Nanobody replacements against a Bacteroidales DUF4890 protein

The nanobody covered a helical surface of a DUF4890 domain-containing protein from Bacteroidales. The patch was rich in serine, with a few charged and aliphatic side chains mixed in. CDR3 lay along one helical stretch, and CDR2 reached a second.

Target sequence: MTVLCSLPMSAQKRGQRLSPEEMVNKKVEQLDKVLTLTDSQEKSVRSLYTDFYSKAIKREERKAKLDELNKSIEALLTDEQKKAFTEWNSKKAERASKRKQ

Starting nanobody: QVQLVESGGGPVEAGGSLRLSCAASGRTSGIASLAWFRQAPGKEREFLSVLEVQLNRISIADSVKGRFTMSRDPAKITVYLQMNGLKPEDTAVYYCAAANFVVALSSVLPSDFDDWGQGTQVTVSS

The predicted pose of the binder on its target:
């Protein structure tokens, strides 16, 4: 029966499986839409997300690791991009807060 | 258009220490990562350490952790590799390399680096 659990996932969604690489691509694309990354910024952000998704993160460490990642990304940005980044993150927090109840 | 010059190599007895330097010149404002690699005869280049310049973060490969440390000059783009407890298997040409983007530890490959120094030979005798 353990084989059954692996079956849909081993045959799983060829090319549609959400690999760490696919998650990285999604995050980089999202940031590029908001920030208009230069080529070197895009490579840096891709490397940072690749590192982030390559590691198992304990539930209690998740917020701290995300804060570290966001600080690392912010350090790469121009002042204009930082404003956009802060605004984008604030809107995400706002939407999450409104989902209460 | 970054020039990297390694120095500080040479012969050393097993158990000894060396400090390598890598001085960057040219378009140094675009350097985002500086790394140390080594290549022993007949082997592939081996990653040793990387500095993420704007993040001021240093990572060391597990194979040399505890014996090698990387540091930087706080005022300029110069990095050092302090090598202690040297062994004959540390004999190699040591290279400095630069990239124009942040290279995180889990994805460090020689191909990530566009600019390379000519290397400095370290020879550890038993």

All structures and changes in binding came from computation, not experiment. Residues are numbered sequentially along each chain, not by an antibody scheme.

At the start, the binder's Phe101, Val102, Ala104, Ser106 and Ser107 met the target between Ser40 and Asp51, while its Gln54 and Leu55 touched target Ala75 and Ser72, respectively. Each mutant was made from, and compared with, the best design so far, called the template.

1. Ser106→Gly removed a CDR3 side chain that lay against target Asp51 and hydrogen-bonded to it. Predicted affinity was about the same, and the template was kept. Gly106 bonded to Asp51 through its backbone, which may have made up for the missing hydroxyl. Binder Ala104 shifted its packing from target Ser47 to Leu48.

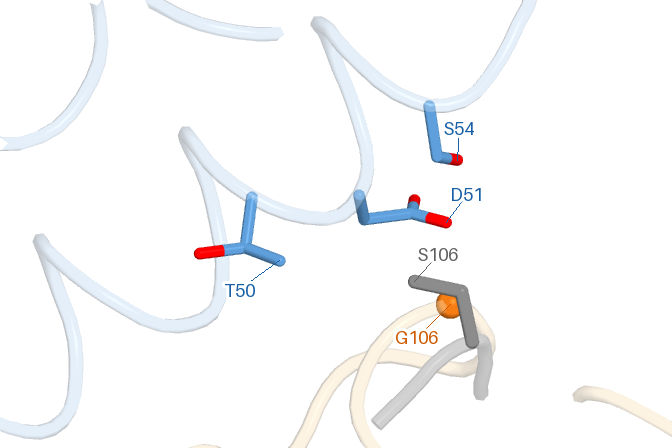
Binder Ser106→Gly, with the old side chain in gray, the new residue in orange, and target Thr50, Asp51 and Ser54 in blue. Only one of the repeated predictions is pictured each time, with dashes for its possible hydrogen bonds; some don't hold up in repeat predictions, and the text doesn't count them.

2. Arg57→Tyr and Phe101→Ile were made together. Arg57 had grazed target Leu48 and Ser72, and Phe101 had rested on Ser40, Lys43 and Ser44. Predicted affinity decreased sharply, and the mutant could not be placed reliably on the target. A branched side chain may cover the helix less well than a flat ring, but neither replacement was tested alone.

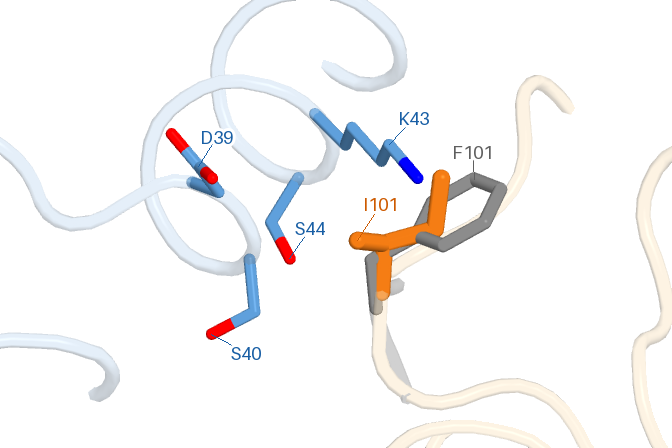
Binder Phe101→Ile, laid onto the template's pose, with target Asp39, Ser40, Lys43 and Ser44.

3. Leu55→Val shortened a CDR2 side chain that sat against target Ser72. Predicted affinity was much higher, and this mutant became the template. Val55 leaned on target Lys71, and binder Glu52 gained a hydrogen bond to Ser72. In CDR3, Ala104 lost its packing and Ser107 its hydrogen bond with target Ser47, while Ser106 now bonded to Asp51 only through its backbone. The smaller side chain may have let CDR2 settle well enough to outweigh those losses.

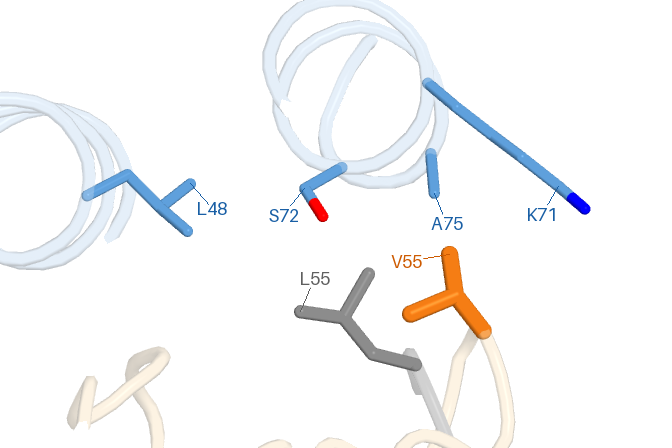
Binder Leu55→Val beside target Leu48, Lys71, Ser72 and Ala75.

4. Val55→Asn and Phe101→Trp changed the residues lying on target Lys71 and on Ser40, Lys43 and Ser44, respectively. The pair had lower predicted affinity. Asn55 hydrogen-bonded to target Ser72, Trp101 extended the ring's reach to Ser47, and binder Arg57 formed a salt bridge with target Glu68. These added contacts did not explain the decrease, which could have come from either replacement.

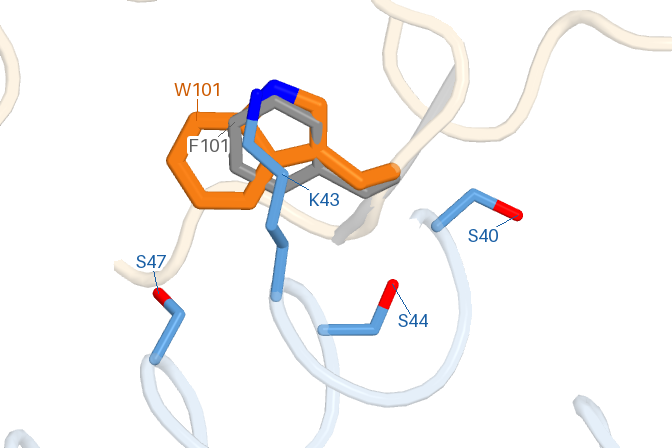
Binder Phe101→Trp beside target Ser40, Lys43, Ser44 and Ser47.

5. Val102→Pro was combined with Ser106→Arg. Val102 had made backbone hydrogen bonds to target Ser44 and Ser47 and nestled against Ser44 and Leu48, while Ser106 had held Asp51. Predicted affinity was far lower, and no dependable complex emerged. Proline has no backbone NH to donate, and arginine may have been too bulky despite its complementary charge, so either could have disrupted the loop.

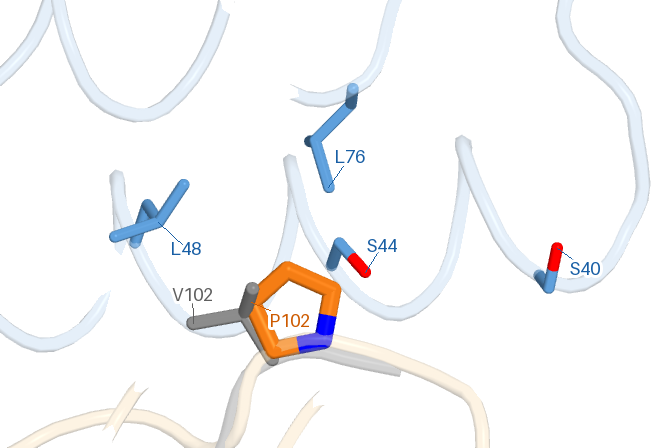
Binder Val102→Pro, laid onto the template's pose, with target Ser40, Ser44, Leu48 and Leu76.

6. Glu52→Lys reversed the charge of a CDR2 residue that hydrogen-bonded to target Ser72. A large decrease in predicted affinity followed, and the binding arrangement was uncertain. Lysine's side chain cannot accept a hydrogen bond, and its length or positive charge may also have fitted poorly in a loop that already carried Arg57.

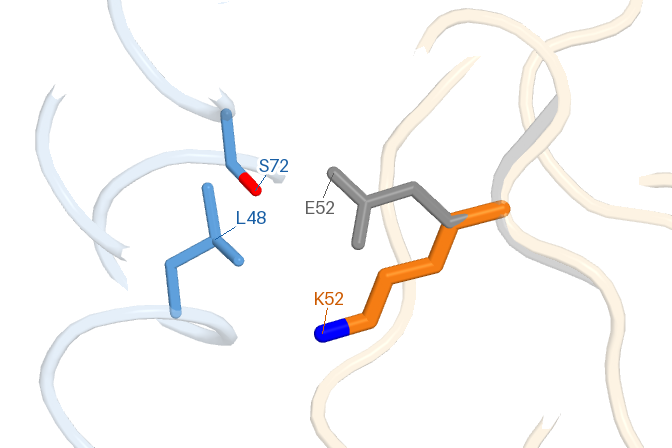
Binder Glu52→Lys, laid onto the template's pose, with target Leu48 and Ser72.

7. Val103→Pro and Ala104→Pro altered the middle of CDR3. Val103 had only brushed target Ser47, whereas Ala104 had bonded to it through the backbone and touched Asp51. Predicted affinity decreased. Pro104 lay against Ser47 and Thr50 without that bond, and Pro103 stayed peripheral. Several polar contacts appeared elsewhere, but binder Glu52 and Val55 let go of target Ser72 and Lys71. The lost backbone bond and a stiffer loop were plausible causes.

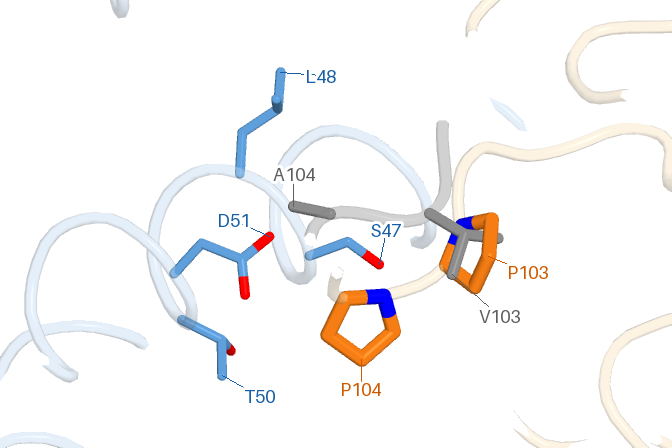
Binder Val103→Pro and Ala104→Pro beside target Ser47, Leu48, Thr50 and Asp51.

8. Val103→Leu lengthened a side chain at the fringe of target Ser47. Predicted affinity was lower. Leu103 made the same faint contact and nothing else changed, so the contacts offered no explanation. Valine's branching close to the backbone might have helped shape the loop.

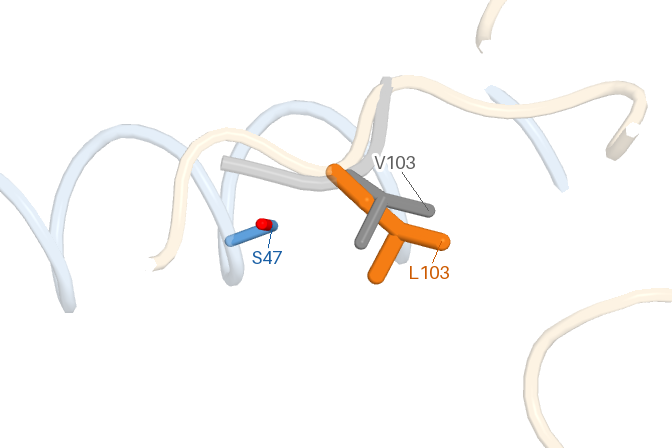
Binder Val103→Leu beside target Ser47.

9. Asn100→Leu and Ser106→Asp changed one residue that skimmed target Ser40 and another that lay on Asp51 with a backbone bond to it. Predicted affinity decreased greatly, leaving no trustworthy model of the interface. Repulsion between binder Asp106 and target Asp51 was a likely contributor, though its effect could not be separated from that of Leu100.

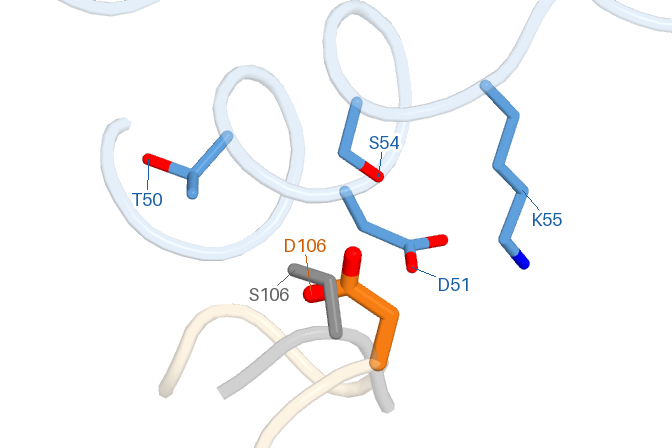
Binder Ser106→Asp, laid onto the template's pose, with target Thr50, Asp51, Ser54 and Lys55.

10. Arg57→Asn replaced a CDR2 residue that, in this template, hydrogen-bonded to target Ser72. The result was lower predicted affinity. Asn57 made no lasting contact with the target. It was probably too short to reach Ser72, and it also removed a positive charge near target Glu68.

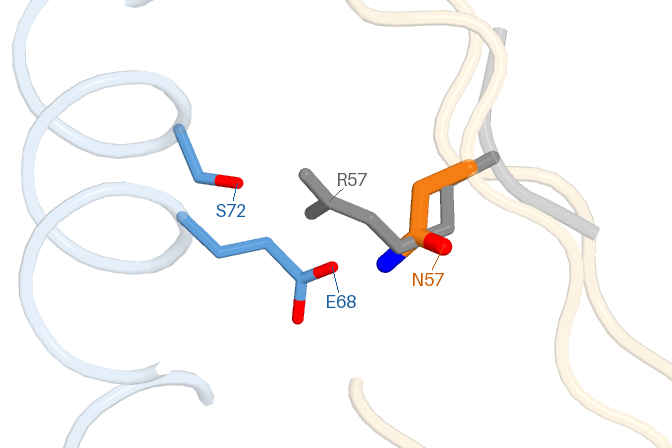
Binder Arg57→Asn beside target Glu68 and Ser72.

11. Phe101→Tyr added a hydroxyl to the ring covering target Ser40, Lys43 and Ser44. Predicted affinity hardly moved, and the template stayed. Tyr101 covered the same three residues, suggesting that the ring did the work and the hydroxyl was merely tolerated.

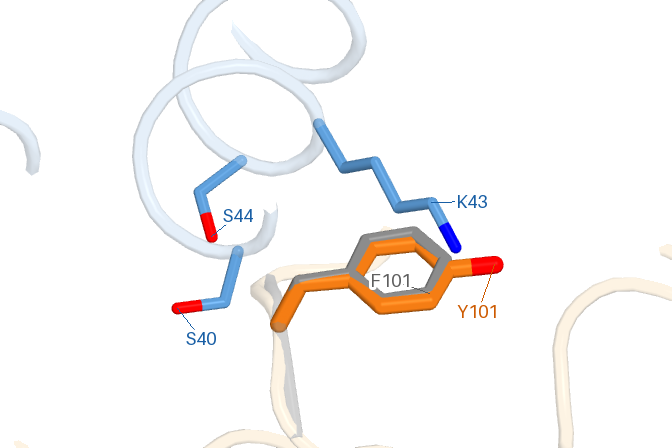
Binder Phe101→Tyr beside target Ser40, Lys43 and Ser44.

12. Ser106→Gly was made in the Val55 template, where the serine touched target Asp51 and bonded to it through the backbone. With predicted affinity essentially unchanged, the replacement was not carried forward. Gly106 kept the backbone bond. Binder Ser107 picked up target Ser47 and Thr50 while binder Val102 lost its bond to Ser47, changes that may have offset each other.

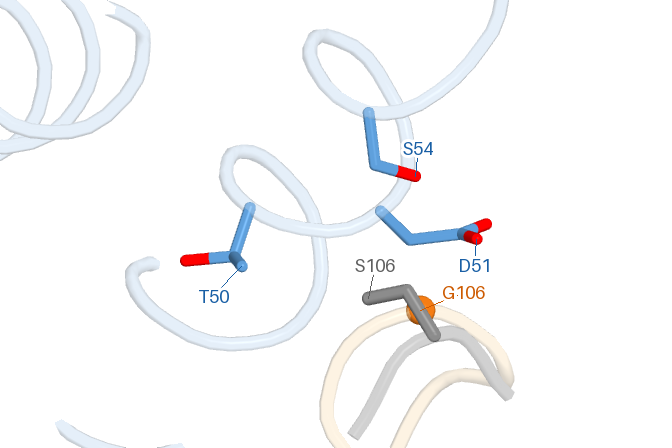
Binder Ser106→Gly beside target Thr50, Asp51 and Ser54.

13. Val102→Pro, now alone, changed the residue that bonded through its backbone to target Ser44 and Ser47 and touched Leu48. Predicted affinity was much lower, and the mutant had no well-defined position on the target. Proline was thus enough for a loss like that of mutant 5, probably because it removed the backbone NH and constrained the loop. The effect of Arg106 remained unknown.

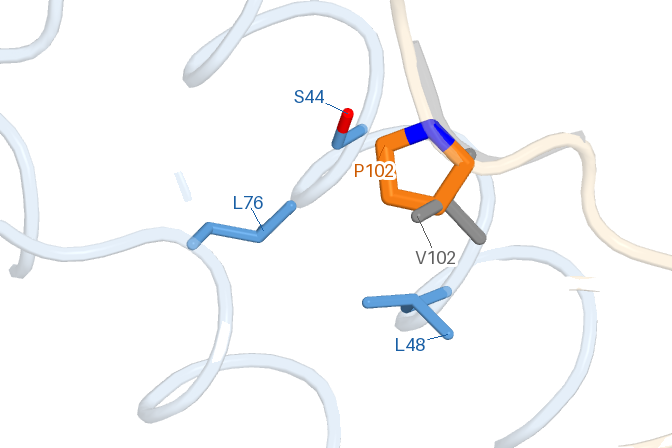
Binder Val102→Pro, laid onto the template's pose, with target Ser44, Leu48 and Leu76.

14. Val55→Ile and Ala104→Thr enlarged two side chains. Val55 had touched target Lys71, and Ala104 had touched Asp51 while its backbone bonded to Ser47. Together they decreased predicted affinity. Ile55 moved onto target Ser72, which lost its bond to binder Glu52, and Thr104 pressed against Ser47 and Asp51 without the backbone bond. Extra bulk at either site may have cost more than new polar contacts from binder Arg57 and Ser106 returned.

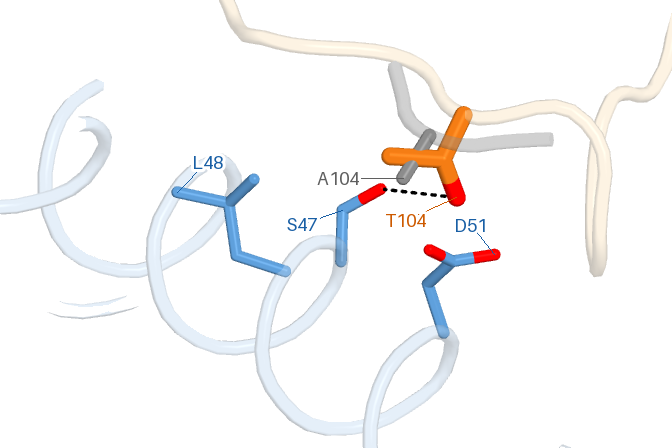
Binder Ala104→Thr beside target Ser47, Leu48 and Asp51.

15. Gln54→Pro was paired with Ser107→Thr. Gln54 had rested on target Ala75, and Ser107 had no persistent partner. Predicted affinity increased, and both replacements entered the template. Pro54 stayed on Ala75, while Thr107 hydrogen-bonded to target Ser47 and lay against it and Thr50. Binder Ser106 gained bonds to target Asp51 and Ser54, although binder Glu52 and Val55 released Ser72 and Lys71. Proline may have steadied CDR2, or threonine's methyl may have helped seat CDR3; neither was tested alone.

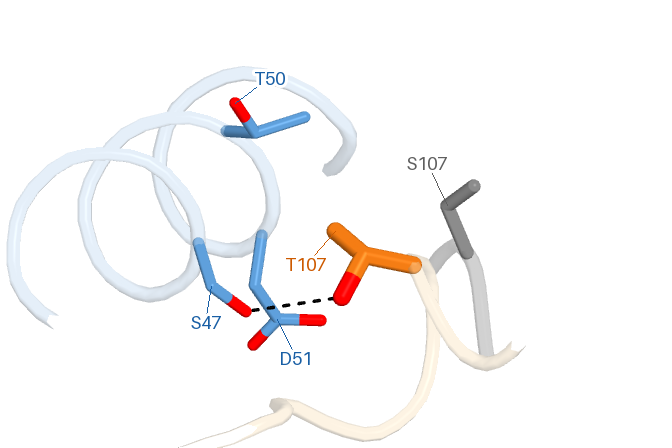
Binder Ser107→Thr beside target Ser47, Thr50 and Asp51.

16. Glu52→Gln neutralized a side chain that by now only grazed target Leu48. Predicted affinity was higher, making this mutant the template. Gln52 lightly touched target Asp51, which gained a backbone bond from binder Leu105. Binder Pro54 shifted from target Ala75 to Leu76, binder Ala104 moved its packing from Asp51 to Ser47, and binder Val102 left Leu48. Removing a negative charge near Asp51 may have eased repulsion. Unlike lysine, glutamine did so while keeping glutamate's size and ability to accept hydrogen bonds.

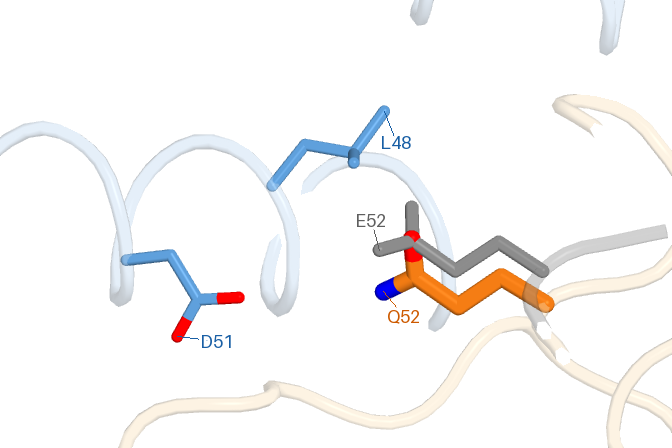
Binder Glu52→Gln beside target Leu48 and Asp51.

Mutant 16 was the best design overall, carrying Glu52→Gln, Gln54→Pro, Leu55→Val and Ser107→Thr. Its predicted affinity was far higher than that of the starting nanobody, and its interface was modelled with confidence.

Final nanobody: QVQLVESGGGPVEAGGSLRLSCAASGRTSGIASLAWFRQAPGKEREFLSVLQVPVNRISIADSVKGRFTMSRDPAKITVYLQMNGLKPEDTAVYYCAAANFVVALSTVLPSDFDDWGQGTQVTVSS

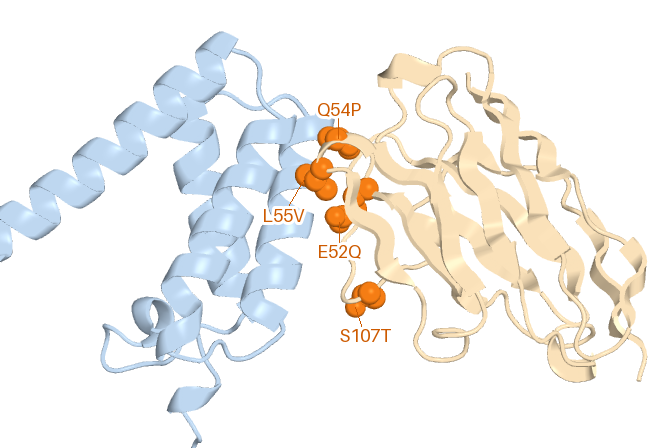
The final complex, with the target in pale blue, the binder in pale orange, and side chains that differ from the start as orange spheres.

Against this target, the predictions favored a CDR3 that offered its backbone to the polar side chains of the helix. In the final model, the binder's main chain bonded from Asn100 to target Ser40, from Val102 to Ser44 and Ser47, from Ala104 to Ser47, and from Leu105 and Ser106 to Asp51. The preferred loop had an aromatic ring at 101 (Phe or Tyr), valines at 102 and 103, alanine at 104 and a small residue at 106 (Ser or Gly).

In CDR2, they favored neutral Gln52, compact Val55 against target Ser72, and the long, positive Arg57 reaching target Glu68 and Ser72. Binder Pro54 and Thr107 were supported only as a pair. The clearest binder residues to avoid were Pro102 and Lys52, along with the original Leu55, followed by Asn57 and Leu103. Ile or Trp at 101, Pro or Thr at 104, and Asp at 106 also accompanied lower predicted affinity, but only alongside a second replacement, so the case against them was less certain.